Q: The target is a putative bacterial endonuclease: MTYWVYILASKPGGTLYIGVTNNLVRRVYEHREGLADGFTKRYGIKTLVYFEAHESIAVALQREKNIKHWSREWKIDLIVAGNPDWRDLYEEIVR

The starting nanobody, numbered sequentially along its chain, is: EVQLVESGGGLVQPGGSLTLSCAASGFLSSMNLLAWYRQAPGKKRELVAGVMRSGRTHYMDSVKGRFTISRDNAKNSVYLQMNSLRAEDTAVYYCAASRIGPGNWLKEYWGQGTLVTVSS

Predicted complex (target, then binder):
């Protein structure tokens, strides 16, 4: 089973949210539609700007914790390395 | 597979300097991120310094101006120059490298660590 660590943004360079899920499409859809309670809904954080795959939930959870502790600048560099234009990646994962 | 081996740790007095080295068995130039992490006893592992493939470097606030990360592609190595060392820098230091493979699969490689002790 695949586990995903992902990053949502409110806009290019905006507020960031890091999450982990076993169903990336459904989870991102929930965020986009305001169906996920809490922080992302409250601050309008809906755009998928980064994701990565893992085989193990333990590895994915640890990776999420590590990224959450990164400086904001470094989180942005991770995003920009693969997505310099801050494109919404949702269209790519639903295809 | 890539294997990473750290060296250069040891005992040093406050204000001293050390250079940590990390030798790799595979091409480091293909990695999206090269980094040094550290873990003090009873603490979570934390990022100390890193360099993206773009060349952009990052440092944790408490080490800025004191530590410098660098890479040497000819020697397939990454280094951490640590100056003006303080007791709070005491930790096991780990070299890490990562890249995103096909299907957005993250590949991470970690060394076994080298101990740095800063003590009078």
């Amino acid at each position: 089973m695949t586990y995903w660590v992902y990053i949502l943004a409110s806009k290019p360079g905006g507020t960031l949210y890091i999450g982990v899920t076993n169903n990336l499409v459904r989870r991102v859809y929930e965020h986009r539609e305001g169906l996920a309670d809490g922080f992302t809904k409250r601050y309008g954080i809906k755009t998928l700007v980064y994701f990565e795959a893992h085989e193990s939930i333990a590895v994915a959870l640890q990776r999420e914790k590590n990224i959450k502790h990164w400086s904001r600048e470094w989180k942005i560099d991770l995003i920009v390395a693969g997505n310099p234009d801050w494109r919404d990646l949702y269209e790519e994962i639903v295809r | 597979e890539v294997q990473l081996v750290e060296s250069g740790g040891g005992l040093v007095q406050p204000g001293g300097s050390l250079t940590l080295s990390c030798a790799a068995s595979g091409f480091l130039s293909s990695m999206n991120l090269l980094a040094w992490y550290r873990q003090a006893p009873g603490k979570k592992r934390e990022l100390v310094a890193g360099v993206m493939r773009s060349g952009r470097t990052h440092y944790m606030d408490s080490v800025k101006g004191r530590f410098t990360i660098s890479r040497d592609n000819a020697k397939n190595s990454v280094y951490l120059q640590m100056n003006s060392l303080r007791a709070e820098d005491t930790a096991v230091y780990y070299c890490a490298a990562s890249r995103i493979g096909p299907g957005n699969w993250l590949k991470e490689y970690w060394g076994q660590g080298t101990l740095v002790t800063v003590s009078s």

A: All structures and binding outcomes here are computational estimates, and none has been measured.

Q: What does the first step, R56G in CDR2, do?

A: The binder's Arg56 lies against target Asp77 and forms a salt bridge with it. Removing the side chain is predicted to be harmless but no improvement, so the starting design stays. The backbone of Gly56 hydrogen-bonds to target Trp74, which may make up for the lost charge pair.

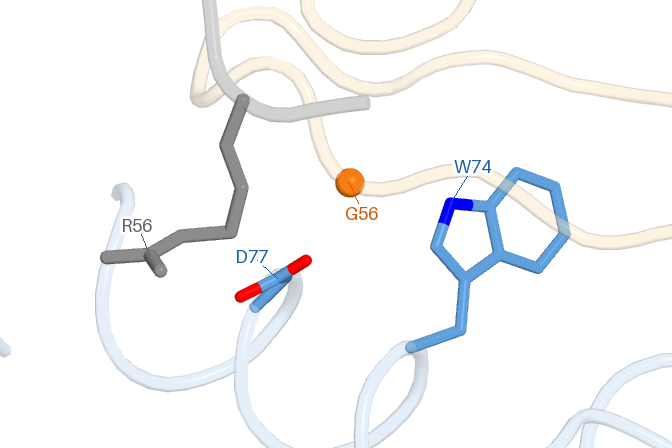
R56G beside target Trp74 and Asp77, with the old side chain in gray, the new residue in orange and target residues in blue. Only one of the repeated predictions is pictured each time, with dashes for its possible hydrogen bonds; the text counts only contacts that most of the models share.

Q: What about reversing a charge in CDR3 with E108R?

A: The binder's Glu108 only grazes target Arg63. The mutation ranks far worse and is dropped. The variant cannot be placed reliably on the target, so its contacts are unknown, but a positive charge brought near Arg63 plausibly causes repulsion.

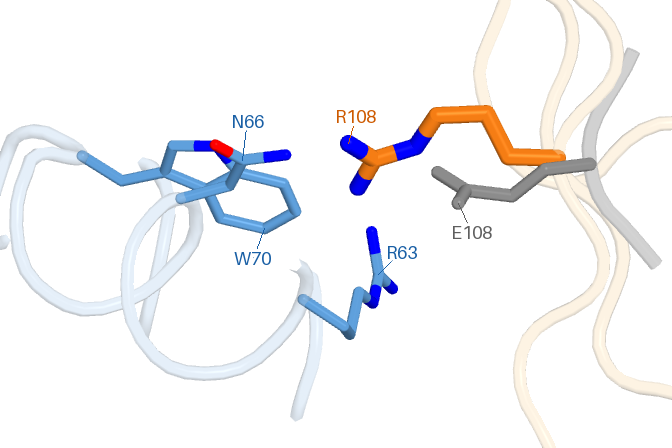
E108R, laid onto the earlier design's pose, with target Arg63, Asn66 and Trp70.

Q: How do G50Y and H58L fare together?

A: Both CDR2 residues meet target Trp74, Gly50 faintly and His58 more fully. The calculation strongly disfavors the pair, and neither is kept. No dependable binding arrangement emerges. Tyrosine may need room that glycine leaves free, though this step cannot separate the two mutations.

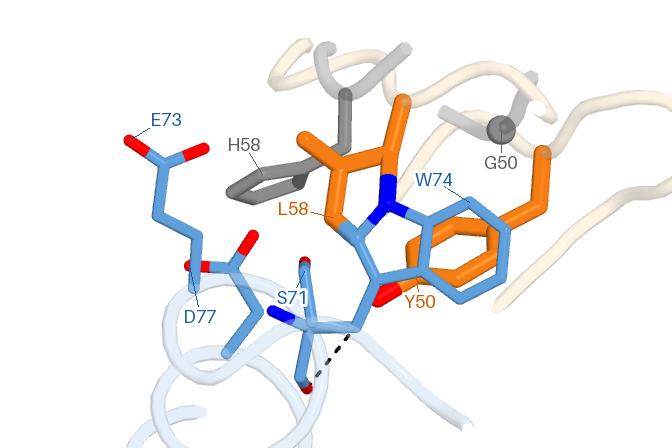
H58L and G50Y with target Ser71, Glu73, Trp74 and Asp77.

Q: And N32L in CDR1 combined with W105Y in CDR3?

A: The binder's Asn32 has no lasting contact, while its Trp105 rests against target Thr2, Ala53, His54 and Glu55. This variant is predicted to bind more tightly and becomes the best design so far. Leu32 now meets target Leu78. Tyr105 hydrogen-bonds to Thr2 and stays against the other residues, although binder Leu106 loses touch with target Glu52. The gain could come from the leucine pairing, the tyrosine's added polar bond, or both.

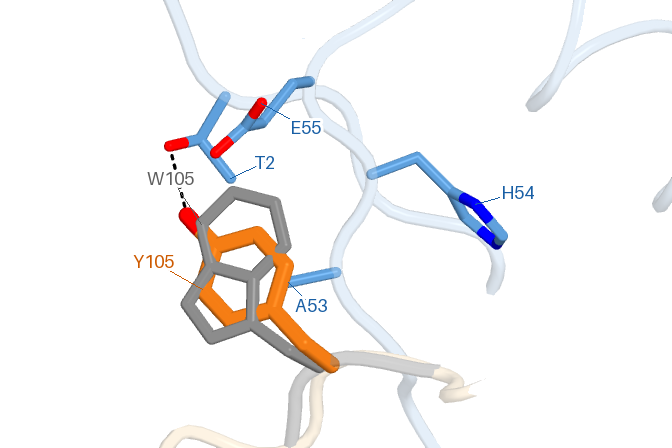
W105Y with target Thr2, Ala53, His54 and Glu55.

Q: What happens next door, with N104G?

A: Asn104 in CDR3 lies along a target strand, touching Phe51, hydrogen-bonding to its backbone, and pairing backbone to backbone with Ala53. Glycine is predicted to be very harmful, so asparagine stays. The modelled complex becomes unreliable. Glycine can still make backbone bonds in principle, but losing the side chain and loosening the loop probably undermine the pairing.

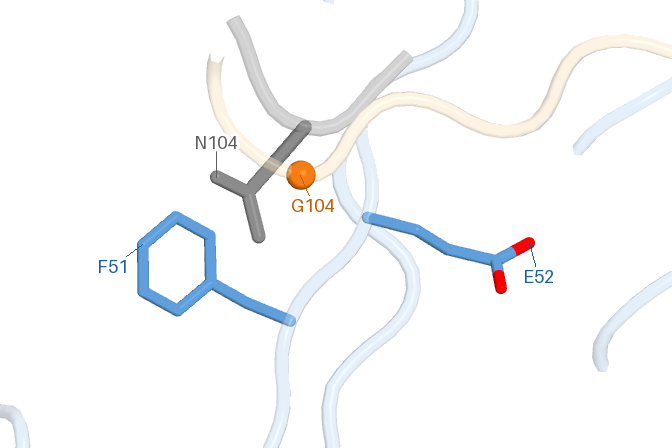
N104G, laid onto the earlier design's pose, with target Phe51 and Glu52.

Q: What does G50S do on its own?

A: The binder's Gly50 just brushes target Trp74. Serine ranks far worse than the best design so far and is discarded. There is no trustworthy pose to inspect, but such a penalty for so small an addition suggests that there is little room for a side chain here.

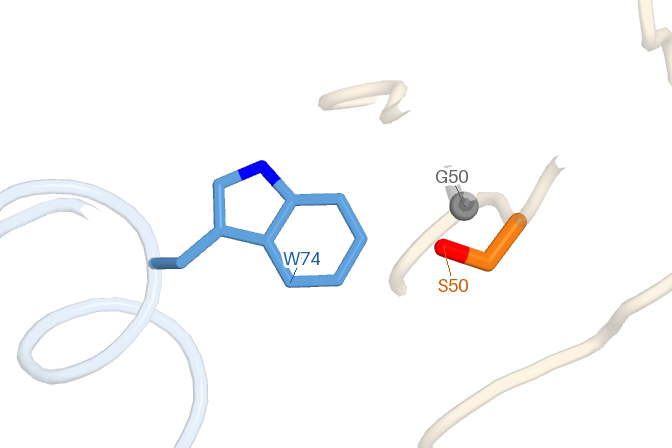
G50S beside target Trp74.

Q: How about L33F with G50Q?

A: Leu33 in CDR1 sits against target Trp70 and Trp74, and binder Gly50 is at the fringe of Trp74. The double mutant is predicted to bind much more weakly and is set aside. Its placement is uncertain. Both mutations add bulk near the tryptophans, so crowding is a reasonable guess. Given the serine result, position 50 might explain the loss without any contribution from Phe33.

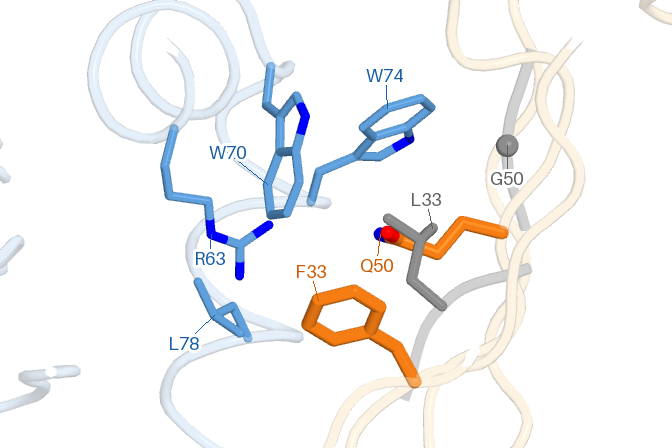
L33F and G50Q with target Arg63, Trp70, Trp74 and Leu78.

Q: What comes of N104R?

A: The binder's Asn104 still holds the target strand at Phe51 and Ala53. Arginine is favored by the calculation and is carried forward. It preserves the contact with Phe51 and the hydrogen bonds to the strand, and adds a salt bridge to target Glu92. The likely benefit is that a long, positive side chain reaches a new partner without giving up the old ones.

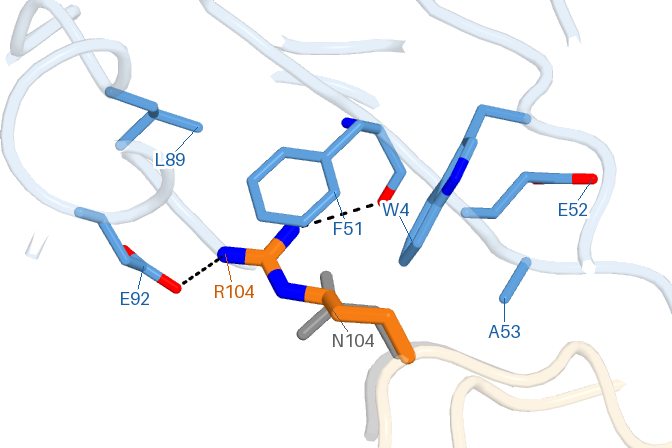
N104R with target Trp4, Phe51, Glu52, Ala53, Leu89 and Glu92.

Q: And exchanging one hydrophobic residue for another, with M52I?

A: Met52 in CDR2 nestles among target Trp70, Trp74, Asp77 and Leu78. Isoleucine ranks worse, so methionine remains. Ile52 touches only Asp77. Being shorter and branched near the backbone, it probably cannot reach the hydrophobic surface that methionine covers.

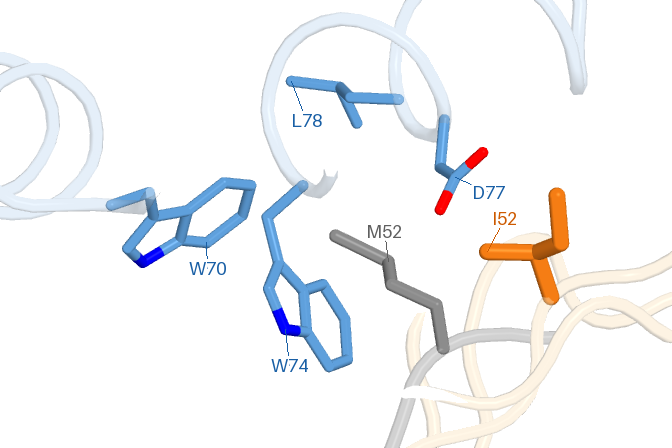
M52I with target Trp70, Trp74, Asp77 and Leu78.

Q: What is the effect of Y105V?

A: In the best design so far, Tyr105 lies across target Ala53, His54 and Glu55 and hydrogen-bonds to Thr2 and Glu55. The mutation is predicted to be harmful and is not kept. Valine makes only a glancing contact with Ala53, and binder Arg56 also loses its packing against target Trp74. Since tryptophan and tyrosine both span this patch, a broad aromatic ring seems to matter.

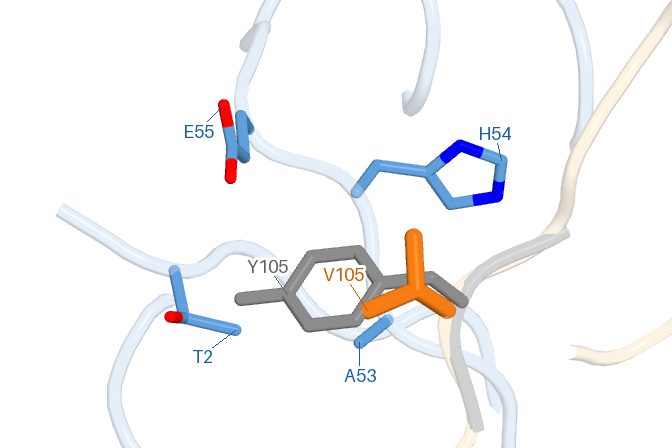
Y105V with target Thr2, Ala53, His54 and Glu55.

Q: Back in CDR2, how does H58Q do?

A: The binder's His58 leans on target Trp74. With glutamine the design is predicted to bind more tightly, and it becomes the best design so far. Gln58 keeps Trp74, adds target Trp70 and Ser71, and hydrogen-bonds to both the backbone and side chain of Ser71. Its flexible amide can donate and accept hydrogen bonds, which likely suits this target loop. That apparently outweighs the loss of binder Arg56's packing against Trp74 and of binder Leu106's backbone bond to target Ala53.

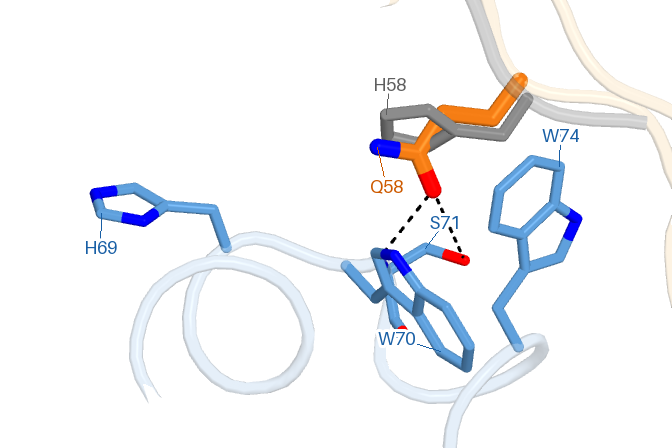
H58Q with target His69, Trp70, Ser71 and Trp74.

Q: What about R56H?

A: By now the binder's Arg56 touches target Glu73 and Asp77, with a salt bridge to Asp77 and a hydrogen bond from its backbone to Trp74. Histidine is predicted to be helpful and is adopted. His56 keeps the same partners, with a hydrogen bond to Asp77 replacing the salt bridge. The contacts do not clearly explain the gain, though a compact ring may be easier to hold in place. As with glycine, a full positive charge appears unnecessary.

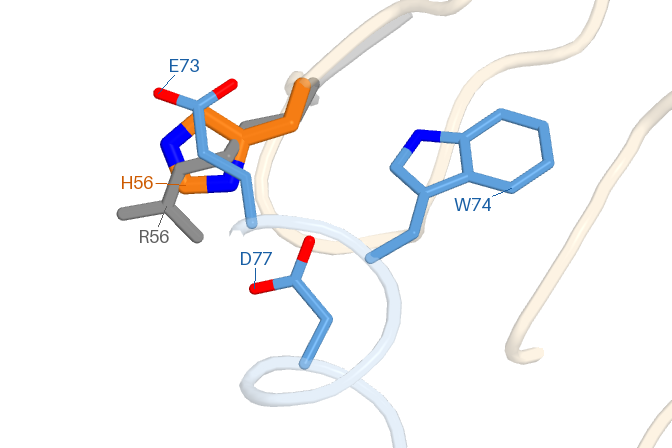
R56H with target Glu73, Trp74 and Asp77.

Q: How does the design respond to M52Y?

A: Binder Met52 now contacts target Trp70, Trp74 and Asp77. Tyrosine is strongly disfavored and is dropped. It touches Trp74, Asp77 and Leu78 but misses Trp70. Elsewhere, binder Leu32 parts from target Leu78, while binder Tyr105 gains a hydrogen bond to target Thr2. The rigid ring may shift how the two surfaces fit.

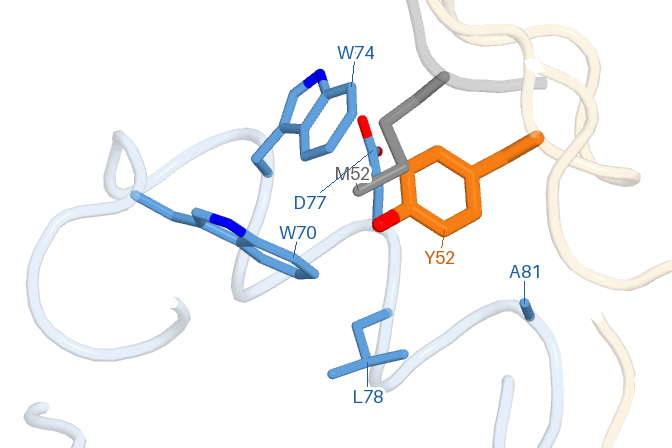
M52Y with target Trp70, Trp74, Asp77, Leu78 and Ala81.

Q: And M52K?

A: This replaces the same methionine against target Trp70, Trp74 and Asp77. The variant ranks far worse, so Met52 stays. Lysine reaches the same residues, and again binder Leu32 loses target Leu78 as Tyr105 gains its bond to target Thr2. Contacts alone hardly explain so large a drop. A likely cost is burying a charge beside the tryptophans, where it would lose its surrounding water.

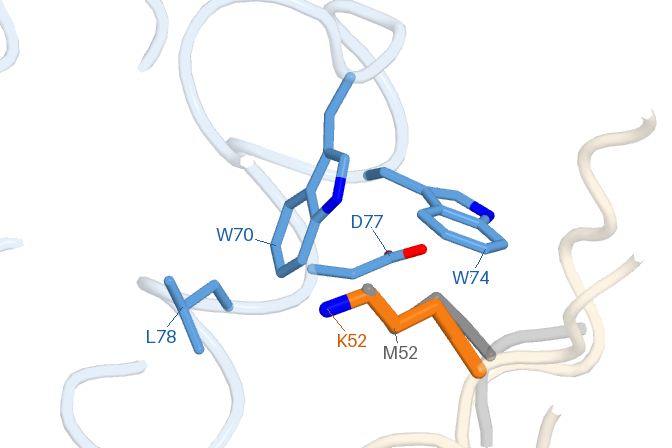
M52K with target Trp70, Trp74, Asp77 and Leu78.

Q: What do G50K and R53P do together?

A: In CDR2, Gly50 skims target Trp74, and Arg53 scarcely reaches target Ala81. The pair is predicted to be very harmful and is rejected. The calculation settles on no reliable complex. Proline could distort the loop, but lysine alone might suffice, since every variant replacing Gly50 ranks far worse.

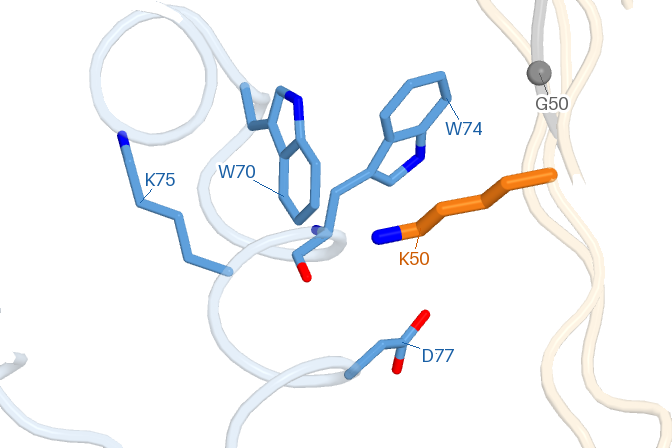
G50K with target Trp70, Trp74, Lys75 and Asp77.

Q: How does L32Y with R53K compare?

A: The binder's Leu32 rests on target Leu78, and its Arg53 has that marginal contact with Ala81. The variant ranks about the same, leaving the best design so far unchanged. Tyr32 touches target Leu78 and Ala81 and hydrogen-bonds to Arg63, while Lys53 has no stable partner. In CDR3, Ile100 gains target Ala81, Leu106 trades target His54 for Glu52, and Arg104 loses its hydrogen bond to target Phe51. Gains and losses seem to cancel.

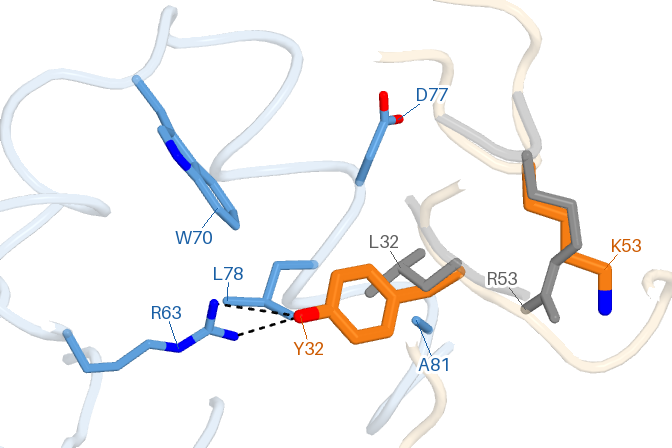
L32Y and R53K with target Arg63, Trp70, Asp77, Leu78 and Ala81.

Q: What does I100V change?

A: Ile100 in CDR3 sits against target Tyr50. Shortening it is predicted to be harmless, with no advantage, so isoleucine is retained. Valine also reaches Tyr50, suggesting that the extra carbon contributes little.

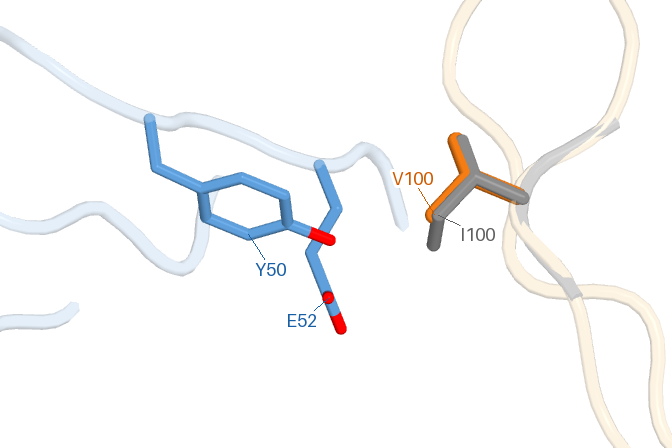
I100V with target Tyr50 and Glu52.

Q: Which design is best overall?

A: The one carrying N32L, R56H, H58Q, N104R and W105Y. It ranks far better than the start, and its interface is predicted with confidence. Its sequence is: EVQLVESGGGLVQPGGSLTLSCAASGFLSSMLLLAWYRQAPGKKRELVAGVMRSGHTQYMDSVKGRFTISRDNAKNSVYLQMNSLRAEDTAVYYCAASRIGPGRYLKEYWGQGTLVTVSS

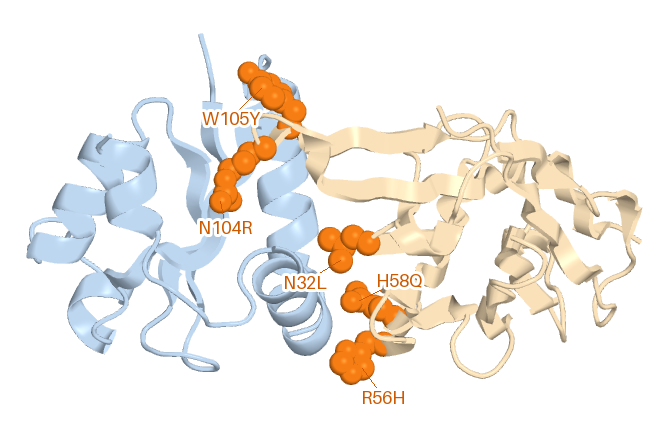
The whole final complex, with the target in pale blue, the binder in pale orange and side chains that differ from the start as orange spheres.

Q: So what does this target want from a binder?

A: The predictions favor a grip on two patches. Around target Trp70, Trp74 and Leu78, they favor hydrophobic side chains: binder Leu33, framework Leu47, Met52 and probably Leu32, whose benefit is never isolated. Polar groups suit the rim, where binder Gln58 hydrogen-bonds to target Ser71, and binder Ser54 and His56 to target Asp77.

Along the target's stretch from Tyr50 to Glu55, they favor a CDR3 that pairs with the strand's backbone. Arginine at 104 adds a salt bridge to target Glu92, an aromatic ring at 105 covers target Ala53 to Glu55, and binder Ile100 and Leu106 provide flanking contacts, with valine serving about as well at 100.

In the binder, the predictions argue against replacing Gly50, exchanging the slender, uncharged Met52 for a branched, aromatic or positive residue, and placing glycine at 104, valine at 105 or arginine at 108.